# An antibody meets a bacterial Ig-like domain

How does an antibody grip a surface made mostly of loops, where oily side chains, charges and backbone groups lie side by side? Covering the oily parts is generally rewarding, but every polar group stripped of water needs a new partner. That is the problem posed by our target, a bacterial Ig-like domain-containing protein from a Pseudonocardiales bacterium.

Here is the target, possibly one domain of the full protein: MIQVPLPFGLGGFAISVANVSPTNAAGTVQFKDNGTNIDGPVRVFGGVAVGPFTTLRAGQHSVTAVFTPSDPTKFKSSTSNTVTFRF

And here is our starting antibody Fv: VH: EVQLVESGGDLVKPGGSLKLSCAASGFTFDDKVMSWVRQTPDKRLEWVATINGDGSTTYYPDTVKGRFTISRDNAKNTLYLQMSSLKSEDTAMYYCTRGTGYYYVRGSPFYYWGQGTSVTVSS VL: NIMMTQSPSSLAVSAGEKVTMNCKSSQSLLLFDGLMNALAWYQQKPGQSPKLLIYWASIQFSGVPDRFTGSGSGTDFTLTISSVQTEDLAVYYCHQSLSPNRPTFGGGTKLEIK

Computed backbone of the complex, before any changes:
Amino acid sequence: MIQVPLPFGLGGFAISVANVSPTNAAGTVQFKDNGTNIDGPVRVFGGVAVGPFTTLRAGQHSVTAVFTPSDPTKFKSSTSNTVTFRF
Amino acid sequence: EVQLVESGGDLVKPGGSLKLSCAASGFTFDDKVMSWVRQTPDKRLEWVATINGDGSTTYYPDTVKGRFTISRDNAKNTLYLQMSSLKSEDTAMYYCTRGTGYYYVRGSPFYYWGQGTSVTVSS
Amino acid sequence: NIMMTQSPSSLAVSAGEKVTMNCKSSQSLLLFDGLMNALAWYQQKPGQSPKLLIYWASIQFSGVPDRFTGSGSGTDFTLTISSVQTEDLAVYYCHQSLSPNRPTFGGGTKLEIK
């Protein structure tokens, strides 16, 4: 299960962070903004995935994260709750 | 999956013109700063042009300013480079690149690169 | 213009060895009161286009193996490969983006595997 921290943005900058449980679940996380991928998937490291730096246009953003396990026989994929914010 | 596919590279004579295209897929094209970067035969990398997401602002080094025009058609997900008054120094592999996001800012790397299209300017 | 100087121009190592290569800028690349450096590293394998490895001097881009790390600050930067693999044969370029009107690249370091 992916747990949410908020994207941190300064002057339109955004970095997304996801927590993945259990902390030993290997795999990748795809971050999305308003349903559209924010670049490519990132590796989970110690139960944490940090998305790439991006710049977002003004307006409302709904950010989600999708976990895909390296071994789908051991762990299931999951989608985070939605984090909504406005620039 | 981000994909950038350049086309339009050719052999041209000095003083000639050429228009390069880059077809983009796998991301929201109008949300992204786009650039052209070239690699000369000695393997040096040189920035050529940048255009912001809405196409309103363009940037060029002095070496190509006035001769090259970067443009985009967001309805077709296509980036262009119109080259004119070509010189032998413009011989290079031309890469389409995607930036970090909507705004062109200090500290922005070139996140994704296409396969390149080859331009040769020779008598 | 910000000049980017890479060293060495080439090196050869055996698989499994640790490799370091250096990039120096003619001006400080610090941004935002020293919070980050406007420096990136790219890998270009033979016959391929460049691929981003590291941005902001030390942040791995998506999909980059853990063996690639970046370090340094200000004017002096290092790319380290902790245990070189045969597929790491490439030219490595550093790139400054402090000047959005004139980003520049280093001349490259060619890595060969013995």

All structures and binding changes here are computed predictions, not observations. Numbering runs sequentially along each chain; antibody residues carry VH or VL, and unprefixed residues belong to the target.

At the start, VH Asp30 and VH Asp31 pair with Arg57, and VH Arg98 with Asp39. CDR-H3 runs along the target from Pro52 to Arg57, while VL aromatics meet Phe13 and Phe53. We compare each variant with the baseline, the best design so far.

## 1. VH P109S

VH P109S, in CDR-H3, scores about level with the baseline and is not kept. The proline has no lasting contact with the target, and the serine variant cannot be placed reliably, so we have little to interpret.

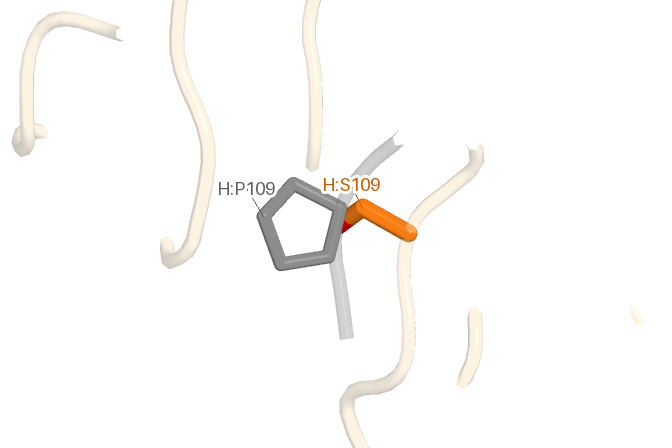
VH P109S has no target residue near enough to draw; close-ups show old side chains in gray, new ones in orange and target residues in blue. In every panel, a dashed line is a polar contact in that particular model; only those that persist from model to model count as bonds in the text.

## 2. VL S62W

VL S62W scores far above the baseline, and we carry it forward. This CDR-L2 serine only grazes Pro41 and Val42, whereas tryptophan lies against Gly40 and Pro41. Glycine leaves the backbone accessible and proline offers a nonpolar ring, so together they plausibly make a good shelf for an indole. Elsewhere, VH Val105 reaches Phe53, VH Tyr112 hydrogen-bonds to Asp39, and VL Asp66 meets Phe45.

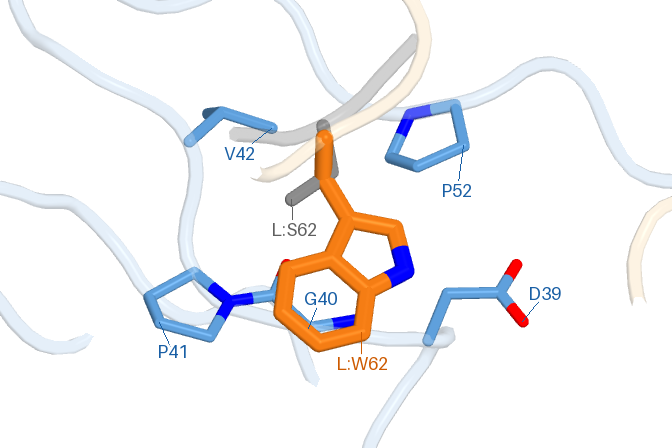
VL S62W is shown with target Asp39 through Val42 and Pro52.

## 3. VH Y111L

The calculation disfavors VH Y111L, so the tyrosine stays. From CDR-H3 it hydrogen-bonds to the Phe53 backbone, which a leucine side chain cannot do; leucine merely brushes Asp39. VL Tyr55 also loses its bond to that backbone, and VH Thr100 and VH Val105 come away from Phe53. The tyrosine may therefore help organize its neighbors.

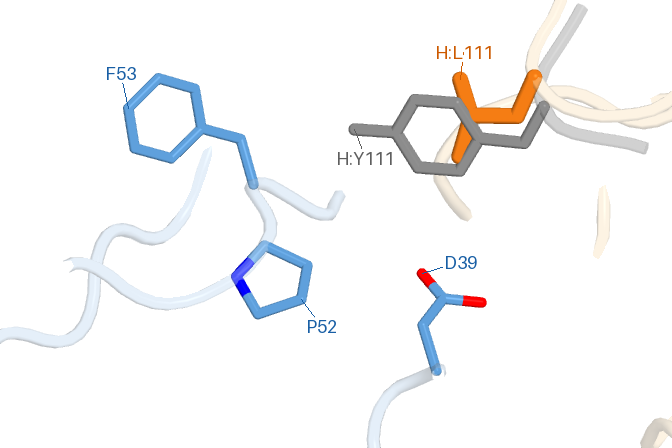
VH Y111L appears beside target Asp39, Pro52 and Phe53.

## 4. VH D31E/Y103F

Together, VH D31E/Y103F score below the baseline and are dropped. In CDR-H1, the longer glutamate keeps the charge but loses the salt bridge to Arg57. In CDR-H3, phenylalanine still holds Thr55 but gives up tyrosine's packing and hydrogen bond at Leu10. VL Asp66 also leaves Phe45. Either substitution could be responsible.

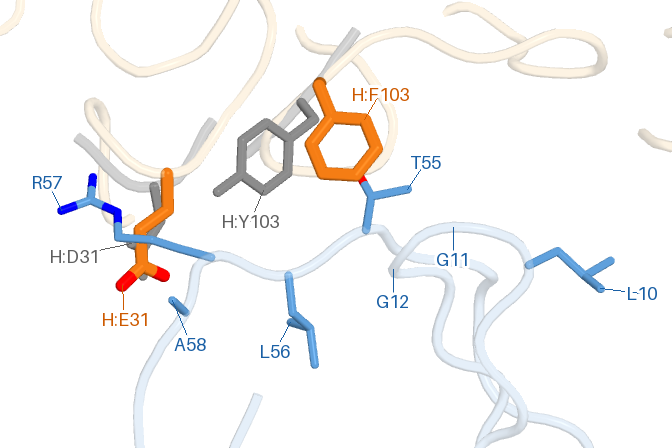
VH D31E/Y103F is drawn with target residues including Leu10, Thr55 and Arg57.

## 5. VH T100S / VL W56M

The pair VH T100S / VL W56M is favored by the calculation and joins the baseline. In CDR-H3, serine preserves the backbone hydrogen bond to Thr54 but lacks threonine's packing against Phe53. In CDR-L2, tryptophan touches Ile15 and Phe53, while methionine touches Phe13 and Phe53.

The neighbors rearrange too: VL Met36 and VL Ile59 gain Phe53, VH Val105 shifts from Phe53 to Phe13, and VL Asp66 loses Phe45. A flexible methionine may let this hydrophobic cluster settle, but we cannot credit either substitution alone.

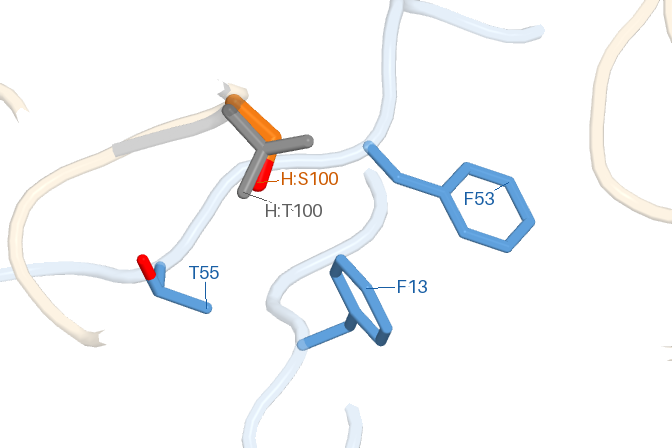
VH T100S is shown with target Phe13, Phe53 and Thr55.

## 6. VH Y103V

VH Y103V scores below the baseline and is set aside. Valine retains tyrosine's backbone hydrogen bond and packing at Thr55, but no longer reaches Leu56. That loss need not be the cause; a short, beta-branched residue may simply suit this loop poorly.

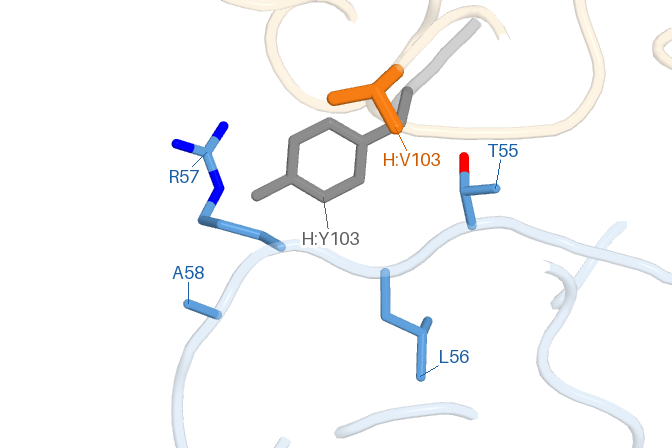
VH Y103V appears alongside target Thr55 through Ala58.

## 7. VH G107N/Y111R

The calculation strongly disfavors VH G107N/Y111R, and neither CDR-H3 substitution is kept. Asparagine trades glycine's faint touch on Phe13 for one on Phe53. Arginine keeps the bond to the Phe53 backbone and even adds a salt bridge to Asp39.

Meanwhile, VL Met36 loses Phe53, VL Met56 loses Phe13, and VL Tyr55 loses its hydrogen bond. Disturbing that cluster seems to outweigh a new charge pair, whichever substitution causes it.

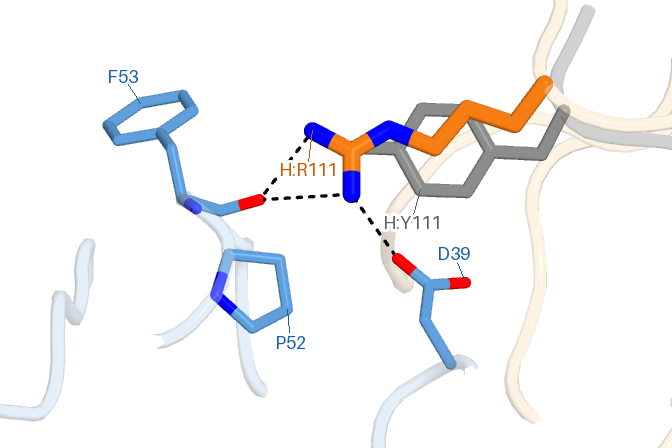
VH Y111R is drawn with target Asp39, Pro52 and Phe53.

## 8. VL M36I

With VL M36I, the design scores below the baseline, so methionine remains. This CDR-L1 methionine rests against Phe53, while isoleucine only skims Leu10. Both are hydrophobic, so the difference probably lies in methionine's longer, unbranched reach.

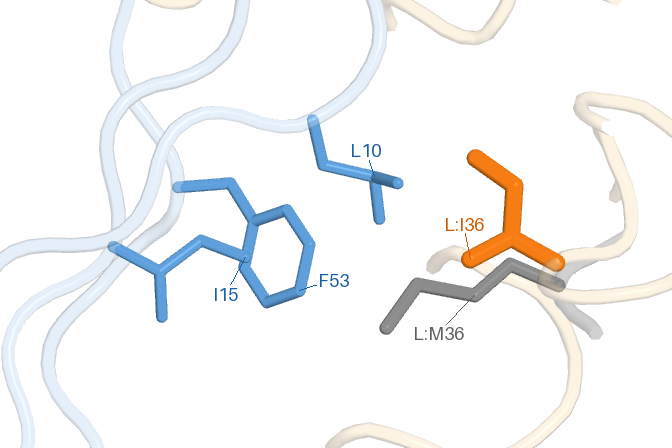
VL M36I is shown with target Leu10, Ile15 and Phe53.

## 9. VH S100H

VH S100H is disfavored by the calculation, and we keep serine. Histidine retains the backbone bond to Thr54, adds packing against Thr54 and Thr55, and hydrogen-bonds to Thr55, while VH Tyr103 loses Leu56. These richer contacts do not explain the result. Crowding, or the cost of burying a polar ring, might.

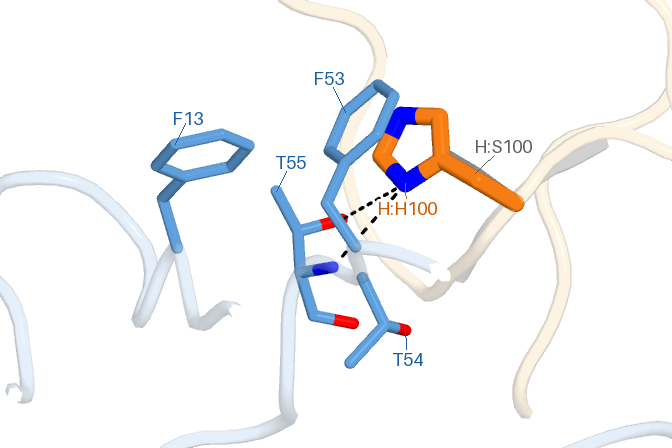
VH S100H appears with target Phe13 and Phe53 through Thr55.

## 10. VH G101A/Y102L

VH G101A/Y102L scores far below the baseline and is discarded. In the baseline's CDR-H3, the glycine lightly touches Thr54 and Thr55, while the tyrosine pairs backbone to backbone with Thr55 and leans on Arg57. The variant has no dependable modelled placement. Losing either glycine's flexibility or the aromatic ring could upset that pairing.

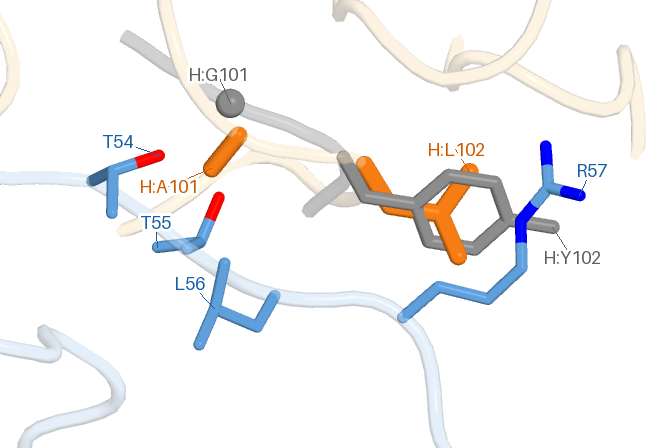
VH G101A/Y102L is laid onto the earlier design's pose beside target Thr54 through Arg57.

## 11. VL Y55V

The calculation disfavors VL Y55V, leaving the baseline unchanged. Although it is a framework residue, this tyrosine both nestles against Phe53 and hydrogen-bonds to its backbone. Valine makes no persistent contact, presumably because it lacks both the reach and the hydroxyl.

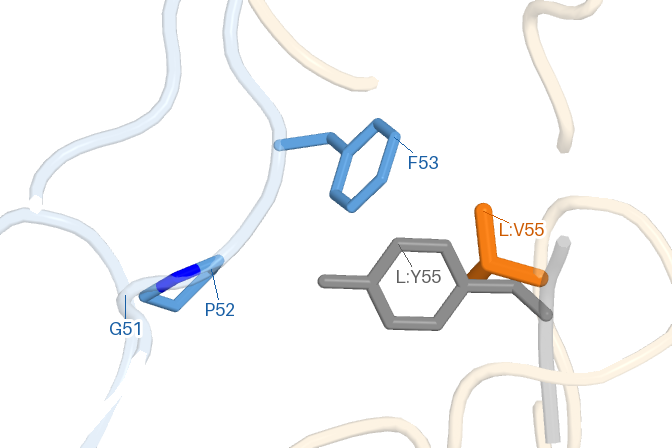
VL Y55V is drawn with target Gly51, Pro52 and Phe53.

## 12. VH Y102D

VH Y102D scores far below the baseline and is not adopted. Tyrosine supplies the backbone pairing with Thr55 and a ring against Arg57; with aspartate, the complex's arrangement becomes uncertain. We might expect an acid to welcome a nearby arginine, but the result suggests that aromatic packing matters more here.

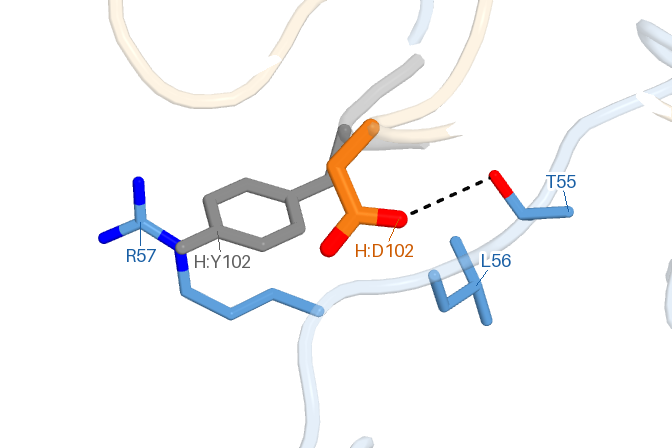
VH Y102D is shown with target Thr55, Leu56 and Arg57.

## 13. VH Y103R

VH Y103R scores above the baseline and is carried forward. Arginine keeps the backbone hydrogen bond to Thr55 but gives up tyrosine's packing against Thr55 and Leu56, so the contacts leave the gain unexplained. Remembering valine, we might infer that this position prefers a long side chain with a polar tip.

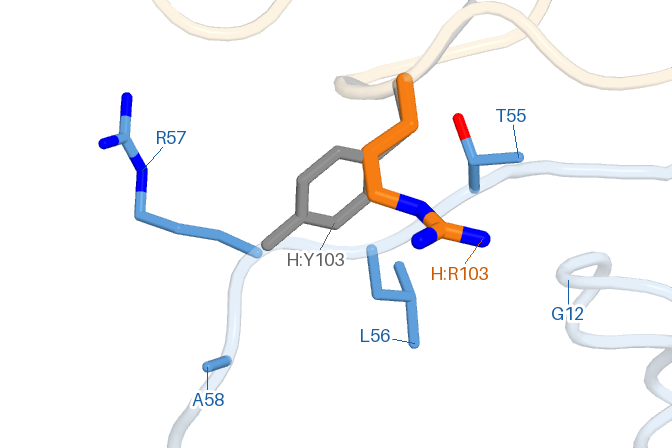
VH Y103R appears with target Gly12 and Thr55 through Ala58.

## 14. VH Y104A / VL L30K

The calculation is essentially indifferent to VH Y104A / VL L30K, and the baseline stands. Neither position, in CDR-H3 and CDR-L1 respectively, holds the target steadily before or after. VH Tyr111 gains contact with Asp39 while VL Phe32 loses Phe13, changes that may offset each other.

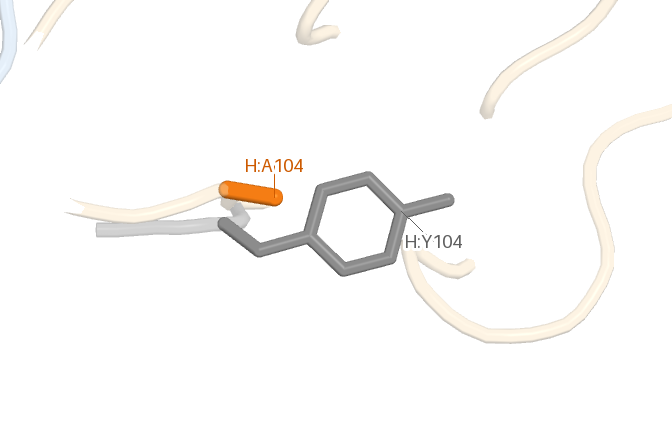
VH Y104A is shown with no target residue in drawing range.

## 15. VH N52Y / VL S99R

VH N52Y / VL S99R is strongly disfavored by the calculation and is dropped. These CDR-H2 and CDR-L3 positions make no sustained target contact in either form. VL Phe32 loses Phe13, but the previous variant tolerates that same loss, so the contacts do not account for this fall.

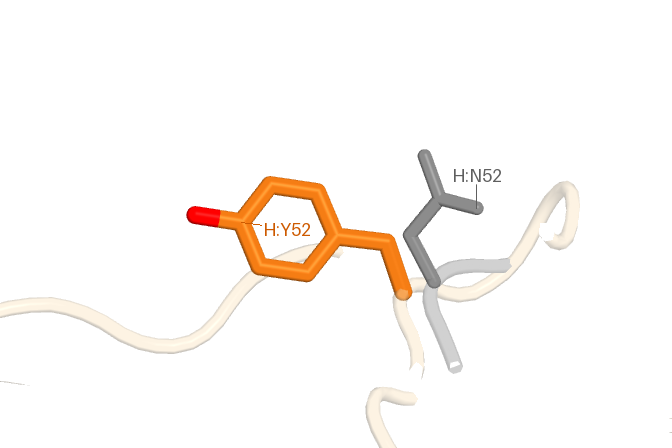
VH N52Y appears without any target residue close enough to draw.

## What this target wants

The best design carries VH T100S/Y103R and VL W56M/S62W, and it scores far above the start, with a confidently predicted interface.

Its sequence is: VH: EVQLVESGGDLVKPGGSLKLSCAASGFTFDDKVMSWVRQTPDKRLEWVATINGDGSTTYYPDTVKGRFTISRDNAKNTLYLQMSSLKSEDTAMYYCTRGSGYRYVRGSPFYYWGQGTSVTVSS VL: NIMMTQSPSSLAVSAGEKVTMNCKSSQSLLLFDGLMNALAWYQQKPGQSPKLLIYMASIQFWGVPDRFTGSGSGTDFTLTISSVQTEDLAVYYCHQSLSPNRPTFGGGTKLEIK

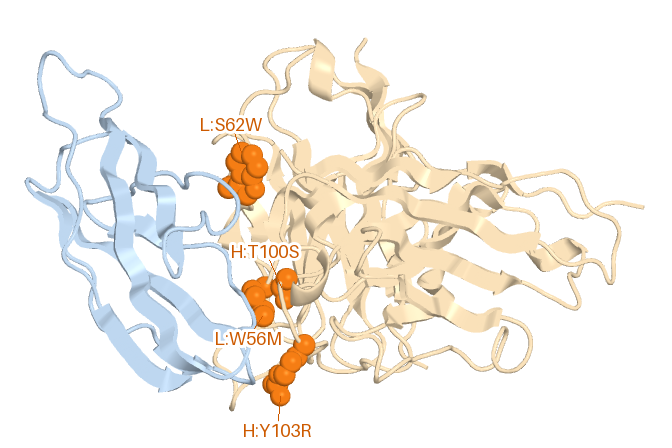
The whole final complex shows the target in pale blue, the antibody in pale orange, and side chains that differ from the start as orange spheres.

The predictions favor a broad aromatic at VL 62, lying over Gly40 and Pro41. Around Phe53 and Phe13, they favor flexible hydrophobic packing from VL Met36 and VL Met56, the latter tested only alongside a small serine at VH 100. They also favor tyrosines at VL 55 and VH 111 to bond with the Phe53 backbone.

Along Thr54 to Arg57, the preferred CDR-H3 run is VH Ser100, Gly101, Tyr102 and Arg103: small, flexible, aromatic, then long and polar. Salt bridges complete the modelled interface, joining VH Asp30 and VH Asp31 to Arg57, VH Arg98 to Asp39, and VL Asp66 to Arg43.

The predictions argue against replacing VH Tyr102, putting bulk at VH 100, or trading the tyrosines and VL Met36 around Phe53 for shorter, branched side chains. They also caution us that extra contacts need not improve a design, and that positions away from the target are not automatically safe to change.